The starting design is a 65-residue minibinder that lays two helices against a recombinase family protein from Actinomycetes, of which the target sequence may represent one domain.

Target: MITGVFGGLSKGERNRIKIRVRASMAAITCTEGRFLGGRPPYGYRLVDAGPHPNPPKAADGKRMRRLAIDECAAAIVQRIFAEFLGLGGNRERGFFAIASGLTRDGVPCPAAHDPARNRHRAGASWSKATVRTILMNPRYTG

Starting design: SDELLEDLRDRMEEHIFIIRQSIKNLEQAVRDLDLEKIDRDVSATAMYLSAAVRFYRRKKAEILS

Predicted structure:
């Protein structure tokens, strides 16, 4: 019986995207444990992972860093997928409606999420392009 | 009305865009013979198509009412 495509979705199928997004993000933290620099992707933060593996750098106090899930941003990624797909009781929403709702709800866009690192963009709002980029990013879809 | 039809077109183009990207991801997974990625990309493609079908059915009913 093929109910998931044409006959409507079960409650379990409607919740599956958030679980899939979270599992995909968690897998990235496991497979890409060492992070050498730059800004972490949206939905992730950097955590201390011990002394630097290069002994002279470790002697200088340099630290190895790893990706961990940023729980607040990860929930926003899950929300974006649920809204686009019309799951969890949500009506399907286009890119602009999703972006507008996030801005209206006061959710910092990715550029504004870490104002200490992106102060000049602290007032930026969500855009259609940012929503599209998140929906396309394989880090969140697997 | 013309407004409803334009909304149908615009939103269907968004759905089609996402489906195309998921198919590109699946093509790469097949070229790489990555069974886990193929599993995920097949499931993702089906899910995106299902969302497009639900939107179309709802919008069509609205247009025809």
């Amino acid at each position: 019986m093929i109910t998931g495509v044409f006959g409507g979705l079960s409650k379990g199928e409607r919740n599956r995207i958030k679980i899939r997004v979270r599992a995909s993000m968690a897998a990235i933290t496991c497979t890409e444990g060492r992070f050498l620099g730059g800004r972490p992707p949206y939905g992730y933060r950097l955590v201390d992972a011990g002394p630097h593996p290069n002994p002279p750098k470790a002697a200088d106090g340099k630290r190895m860093r790893r990706l961990a899930i940023d729980e607040c941003a990860a929930a926003i990624v899950q929300r974006i997928f649920a809204e686009f797909l019309g799951l969890g009781g949500n009506r399907e929403r286009g890119f602009f409606a999703i972006a507008s709702g996030l801005t209206r709800d006061g959710v910092p866009c990715p550029a504004a999420h870490d104002p200490a690192r992106n102060r000049h963009r602290a007032g930026a709002s969500w855009s259609k392009a940012t929503v599209r980029t998140i929906l396309m990013n394989p880090r969140y879809t697997g | 009305s013309d407004e409803l039809l334009e909304d149908l077109r615009d939103r269907m183009e968004e759905h089609i865009f996402i489906i195309r990207q998921s198919i590109k991801n699946l093509e790469q997974a097949v070229r790489d013979l990555d069974l886990e990625k193929i599993d995920r990309d097949v499931s993702a493609t089906a899910m995106y198509l299902s969302a497009a079908v639900r939107f179309y059915r709802r919008k069509k009913a609205e247009i025809l009412s």

All structures and binding effects described here are computed predictions, not measurements.

On the binder's first helix, His15, Phe17, Ile18 and Gln21 cover a hydrophobic patch formed by target Phe84, Phe95, Leu135 and Met136, while binder Arg11 and Glu14 lie beside target Gly94. On the second helix, Met47, Tyr48, Ala51 and Arg54 gather around target Leu85, and binder Phe55 and Arg58 reach the target loop carrying Arg91 and Glu92. Each variant is made from, and compared with, the best design so far, called the working design.

## Variant 1: position 58

Changing arginine 58 to threonine leaves predicted binding about the same. The arginine forms a salt bridge with target Glu92 but also lies against the positively charged target Arg91. Threonine keeps neither contact, so the lost attraction and relieved repulsion may cancel. Binder Arg11 and His15 also pick up interactions with target Glu92. The edit is not kept.

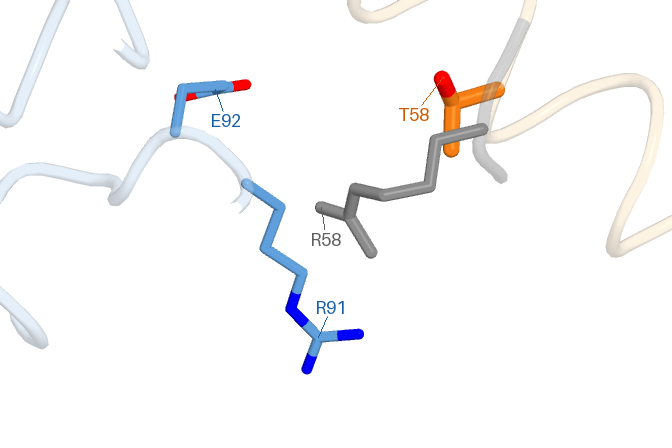
Arginine 58 (gray) to threonine (orange), with target Arg91 and Glu92 in blue. Each close-up shows one of several predicted models, with close polar atoms joined by dashes; the description keeps to bonds found in a majority of the models.

## Variant 2: positions 20 and 48

Arginine 20 to glycine, together with tyrosine 48 to phenylalanine, is predicted to be harmless. Position 20, on the first helix, has no stable target contact either way. Phenylalanine 48 retains the contact with target Leu85 and adds target Phe81 and Thr141, yet the pair brings no advantage and is set aside.

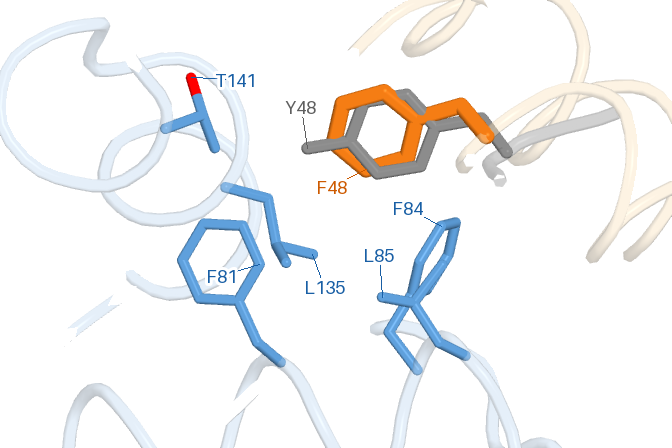
Tyrosine 48 to phenylalanine, among target Phe81, Leu85 and Thr141.

## Variant 3: position 53

With valine 53 changed to leucine, the design comes out level in the prediction. Neither side chain engages the target from this second-helix site. Elsewhere, binder Tyr48 gains contacts with target Phe84 and the Leu135 backbone, while binder Glu14 loses target Gly94. Valine stays.

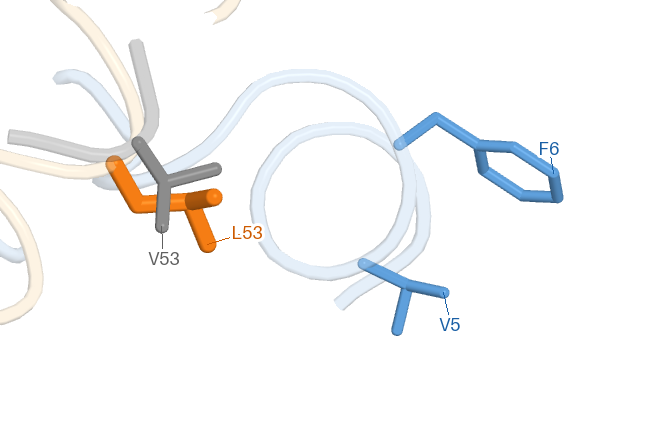
Valine 53 to leucine, shown with target Val5 and Phe6.

## Variant 4: positions 22 and 53

Combining serine 22 to alanine with valine 53 to leucine makes no appreciable difference to predicted binding. These sites, one on each helix, form no lasting target contacts before or after, which probably explains their tolerance. Neither edit is adopted.

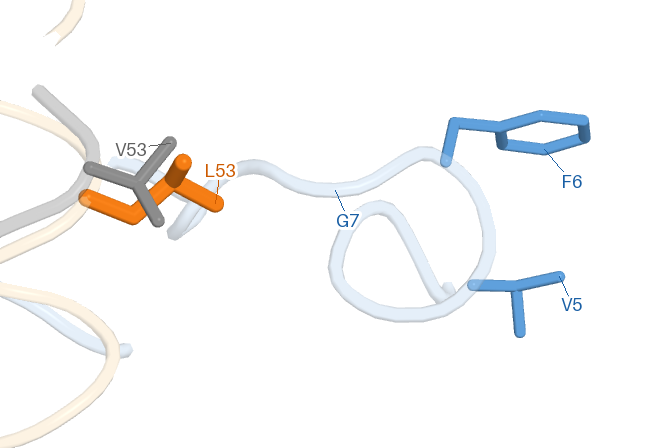
Valine 53 to leucine, shown with target Val5, Phe6 and Gly7.

## Variant 5: position 51

Alanine 51 to glutamine is predicted to be harmful. Alanine rests its methyl group against target Leu85, and a longer, polar side chain plausibly fits poorly there. The variant cannot be placed reliably on the target, so no new contacts are available to check this inference. Alanine is retained.

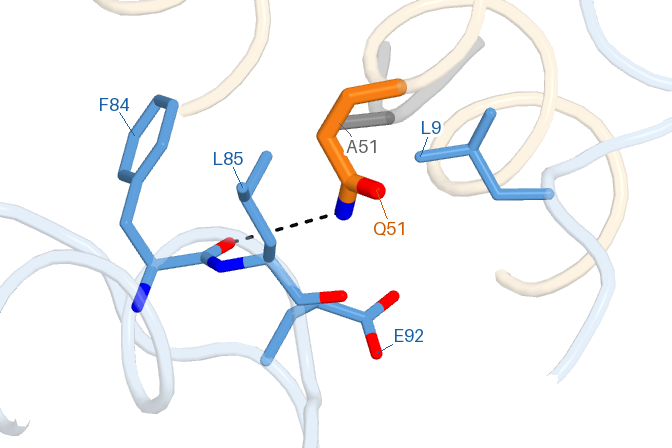
Alanine 51 to glutamine, with target Leu9, Phe84, Leu85 and Glu92.

## Variant 6: positions 33 and 56

Leucine 33 to glycine and tyrosine 56 to phenylalanine together leave the prediction essentially unchanged. Position 33 is in the binder's connecting loop and position 56 in its second helix, and neither holds a target contact in either form. Both edits are dropped.

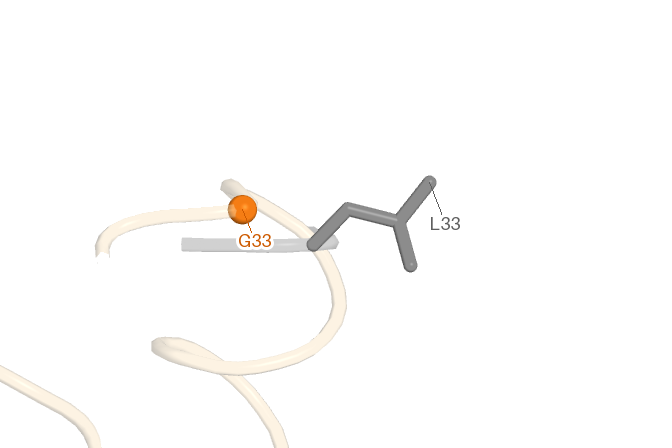
Leucine 33 to glycine, with no target residue near enough to draw.

## Variant 7: positions 11 and 15

The variant carrying arginine 11 to alanine and histidine 15 to phenylalanine comes out behind in the prediction and is discarded. In the working design, Arg11 lies along target Arg93 and Gly94, and His15 meets target Phe84. The variant has no well-defined binding position. Shortening the arginine or replacing the polar ring could be responsible, but the two effects cannot be separated.

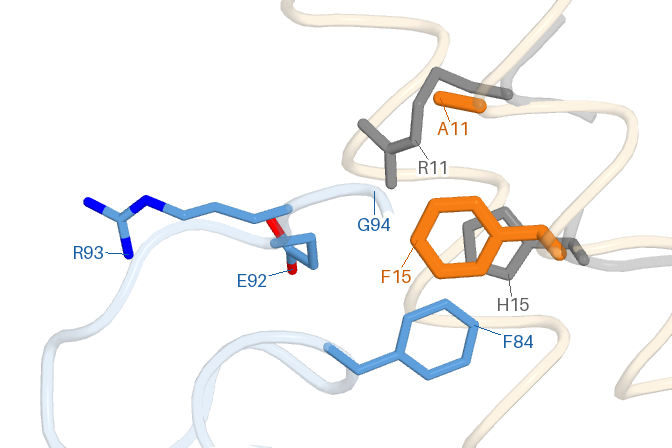
Arginine 11 to alanine and histidine 15 to phenylalanine, with target Phe84, Glu92, Arg93 and Gly94.

## Variant 8: position 58

Arginine 58 to asparagine is predicted to be neutral and is not kept. Like threonine, asparagine gives up the contacts with target Arg91 and Glu92. Both results suggest that a salt bridge made beside a like charge contributes little overall.

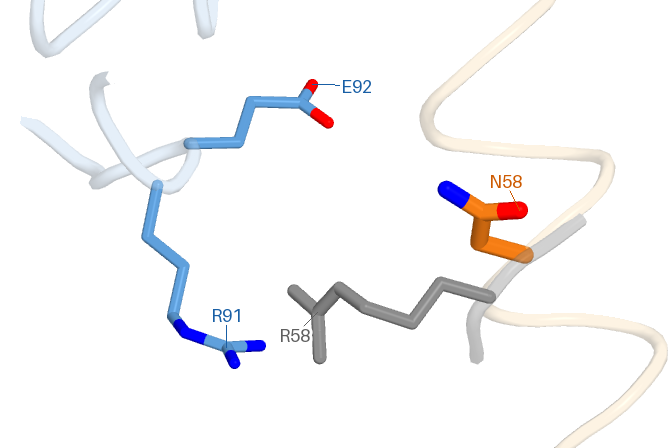
Arginine 58 to asparagine, with target Arg91 and Glu92.

## Variant 9: position 48

After the edit of tyrosine 48 to serine, predicted binding is stronger. The tyrosine presses against target Leu85, whereas serine only grazes it, and binder Arg54 gains a salt bridge with target Glu92. Since the variant containing phenylalanine was level, removing the bulky ring may let the second helix settle more favorably. Ser48 enters the working design.

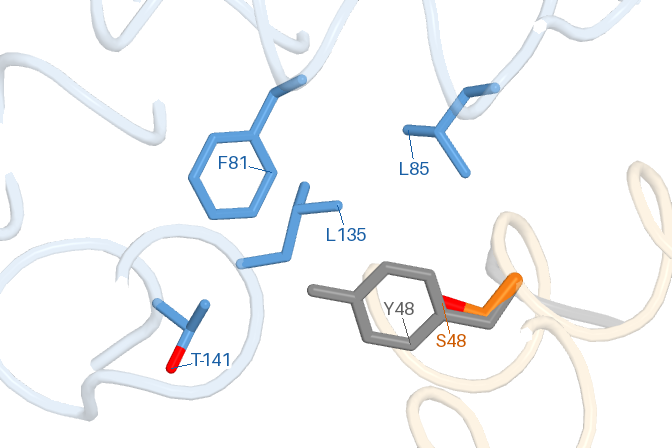
Tyrosine 48 to serine, with target Phe81, Leu85, Leu135 and Thr141.

## Variant 10: positions 14 and 51

Glutamate 14 to histidine, paired with alanine 51 to leucine, comes out far behind in the prediction. Beforehand, Glu14 contacts target Gly94 and Phe95 and hydrogen-bonds to the latter's backbone, while Ala51 meets target Leu85. Afterward, no dependable arrangement of the complex emerges. Crowding at position 51 would agree with the glutamine result, although the histidine may also contribute. Neither edit is kept.

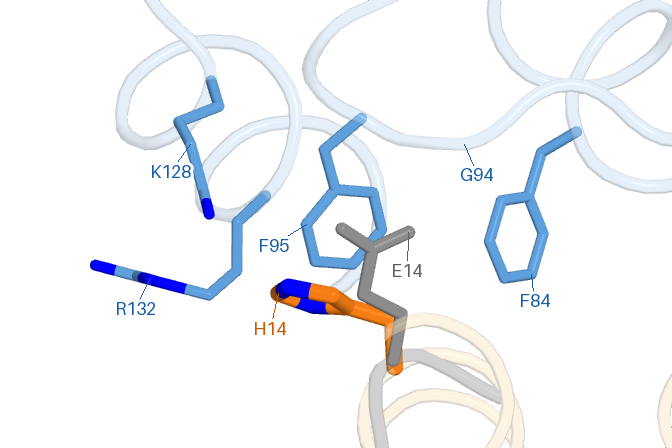
Glutamate 14 to histidine, with the variant overlaid on the earlier design's pose, near target Phe84, Gly94 and Phe95.

## Variant 11: positions 10 and 14

With aspartate 10 to glutamate and glutamate 14 to proline, predicted binding is much stronger. Asp10 has no persistent partner, but the longer Glu10 forms a salt bridge with target Lys128. Pro14 gives up the backbone hydrogen bond to target Phe95 and nestles against target Phe84, Phe95 and Met136. Proline often strains a helix, but its nonpolar ring may suit this patch better than a carboxylate.

The binder also shifts. Its Arg11 leaves target Glu92 and Arg93 for Phe95, its Phe17 trades target Arg132 for Asn137, and its Glu13 pairs with target Arg132. Both edits join the working design, though this variant alone cannot divide the credit.

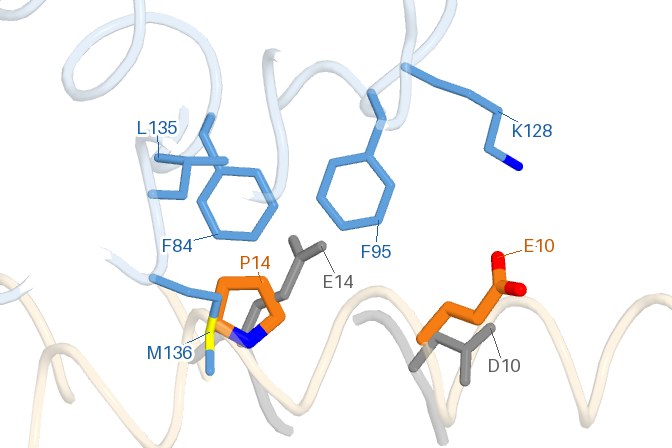
Glutamate 14 to proline and aspartate 10 to glutamate, with the old binder overlaid on the new pose, near target Phe84, Phe95, Lys128 and Met136.

## Variant 12: positions 14 and 64

Proline 14 to valine plus leucine 64 to glutamate is predicted to be harmless. Valine covers the same target residues as proline and adds target Leu135, while position 64, at the end of the second helix, stays out of contact. This suggests that a compact nonpolar side chain matters more at position 14 than proline's special backbone geometry. The working design is unchanged.

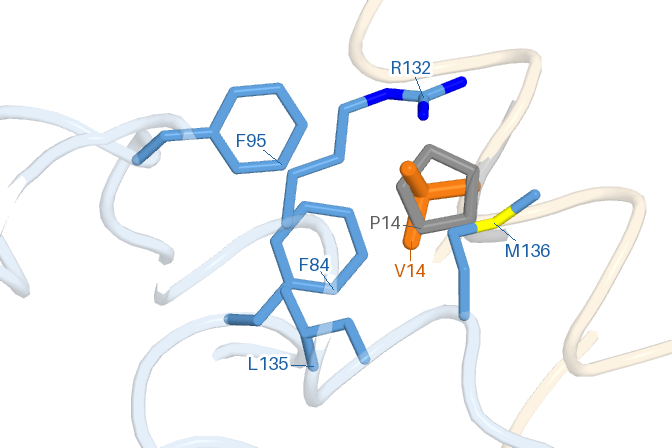
Proline 14 to valine, with target Phe84, Phe95, Leu135 and Met136.

## Variant 13: position 10

Changing glutamate 10 to tyrosine makes predicted binding weaker. Tyrosine contacts target Phe95 and Arg132, with a backbone hydrogen bond to the latter, but the salt bridge to target Lys128 disappears. Binder Arg11 and Met47 also lose target Gly94 and Leu87, respectively. The charge pair appears more useful than the added aromatic surface, and Glu10 stays.

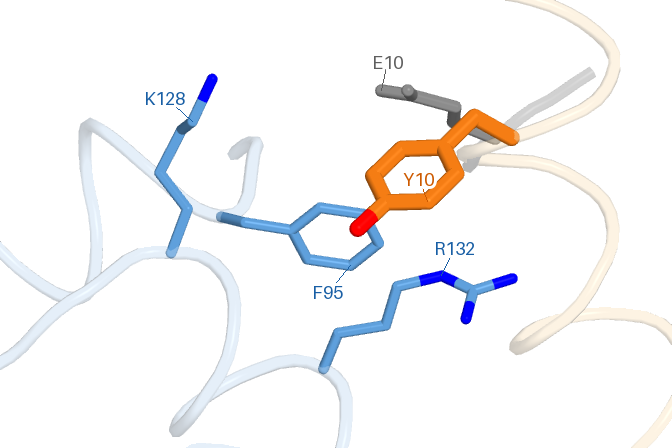
Glutamate 10 to tyrosine, with target Phe95, Lys128 and Arg132.

## Variant 14: position 14

Returning proline 14 to glutamate is predicted to be very harmful. Glutamate recovers its hydrogen bond to the target Phe95 backbone but leaves target Phe84 and Met136. The binder shifts, its Arg11 and Phe17 resume their earlier contacts, and its Glu13 parts from target Arg132. Because Glu10 is still present, this variant isolates position 14 as essential to the large gain in variant 11. Proline is retained.

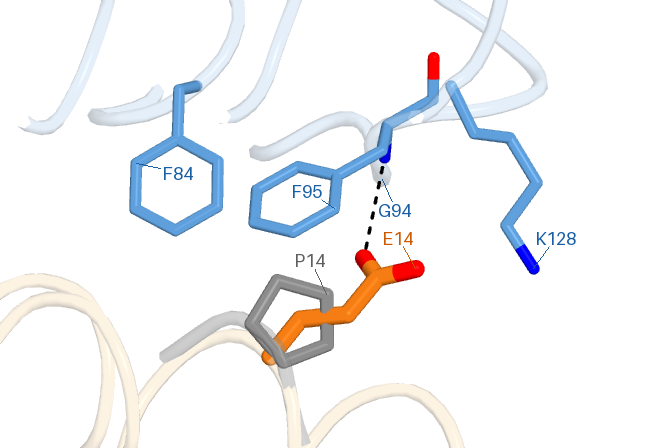
Proline 14 to glutamate, with the old binder overlaid on the new pose, near target Phe84, Gly94 and Phe95.

## Variant 15: position 11

Arginine 11 to histidine comes out even in the prediction. Histidine preserves the contacts with target Gly94 and Phe95 and adds a hydrogen bond to the latter's backbone. Covering this surface apparently does not require arginine's charge. The edit is not carried forward.

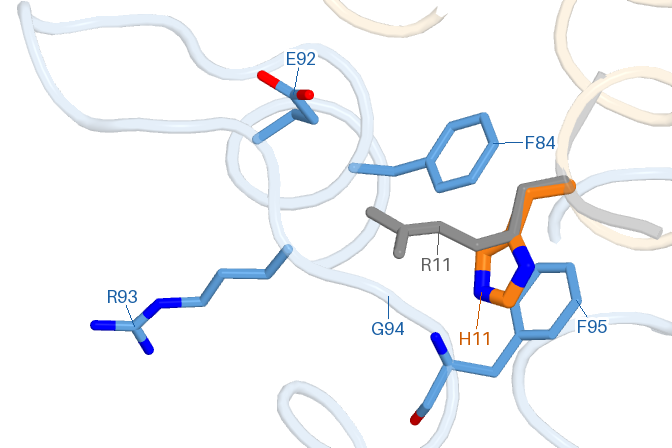
Arginine 11 to histidine, with target Arg93, Gly94 and Phe95.

## Variant 16: positions 21 and 44

Glutamine 21 to valine and alanine 44 to histidine jointly leave predicted binding much as it was. On the first helix, valine meets target Thr141 as glutamine does in the working design. On the second, histidine leans on target Arg20, which alanine only brushes. The added contact brings no evident benefit, and neither edit is adopted.

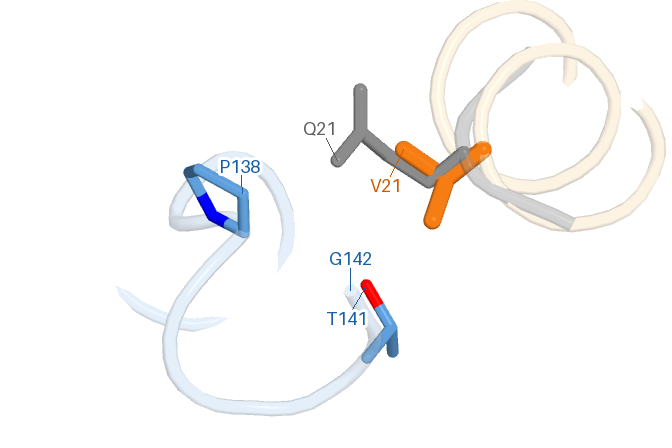
Glutamine 21 to valine, with target Pro138, Thr141 and Gly142.

## Variant 17: position 50

Serine 50 to alanine is predicted to be harmless. Neither small residue consistently touches the target from this second-helix site, so the hydroxyl seems dispensable. The working design keeps serine.

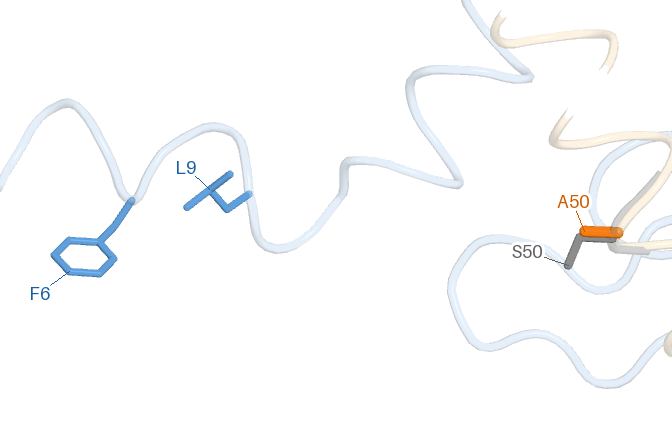
Serine 50 to alanine, shown with target Phe6 and Leu9.

## Variant 18: positions 44 and 54

With alanine 44 to leucine and arginine 54 to glutamine, predicted binding holds steady. Leucine reaches target Arg16, Ile17 and Arg20, while glutamine loses the arginine's hydrogen bond to the target Leu85 backbone. The gain and loss may offset each other, or both may be minor. The pair is not kept.

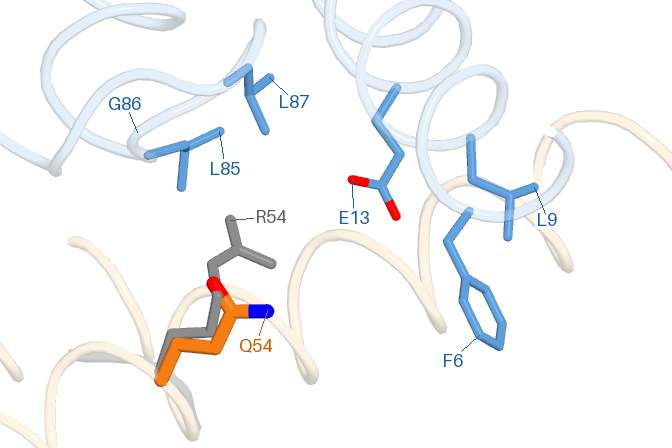
Arginine 54 to glutamine, with target Leu85, Gly86 and Leu87.

## Variant 19: positions 46 and 55

Alanine 46 to phenylalanine, combined with phenylalanine 55 to asparagine, makes predicted binding much weaker. Position 46 has no stable target contact in either form. Phe55 lies against target Glu92, which asparagine scarcely reaches. Binder Arg11 also loses target Gly94, and a salt bridge from binder Arg54 to target Glu92 does not rescue the variant. Loss of the ring at 55 is a plausible cause, but an indirect effect of bulk at 46 cannot be excluded. Both edits are discarded.

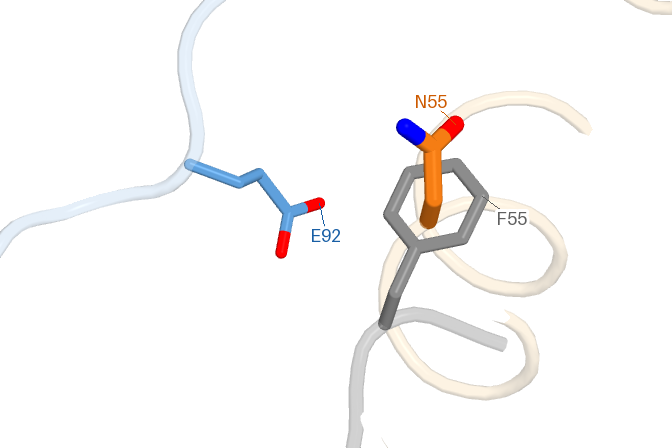
Phenylalanine 55 to asparagine, with target Glu92.

## The final design and the target's preferences

The best design is variant 11, which comes out far ahead of the start in the prediction and has a confidently modelled interface. It carries aspartate 10 to glutamate, glutamate 14 to proline and tyrosine 48 to serine.

Final design: SDELLEDLRERMEPHIFIIRQSIKNLEQAVRDLDLEKIDRDVSATAMSLSAAVRFYRRKKAEILS

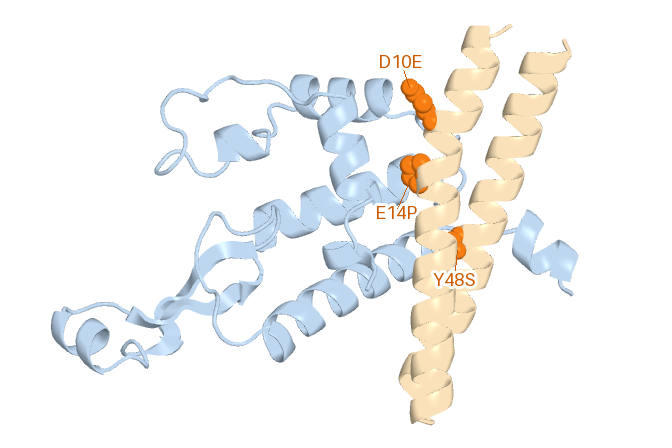
The final complex, with the target in pale blue, the binder in pale orange and the side chains that differ from the start as orange spheres.

The predictions chiefly favor a compact nonpolar residue, proline or valine, at binder position 14, facing target Phe84, Phe95 and Met136. Binder His15, Phe17 and Ile18 extend this packing. At its edge, binder glutamates 10 and 13 pair with target Lys128 and Arg132, although only the first pairing is probed directly. Either arginine or histidine at position 11 can cover target Gly94 and Phe95.

On the second helix, the predictions favor small residues near target Leu85, namely serine at 48 and alanine at 51. Binder Met47 rests against target Ile17 and Leu87, and Phe55 is probably worth preserving against target Glu92, whereas the charge at 58 is dispensable. The choices to avoid are glutamate at 14, tyrosine in place of the acid at 10, an aromatic ring at 48 and, most likely, any long side chain at 51.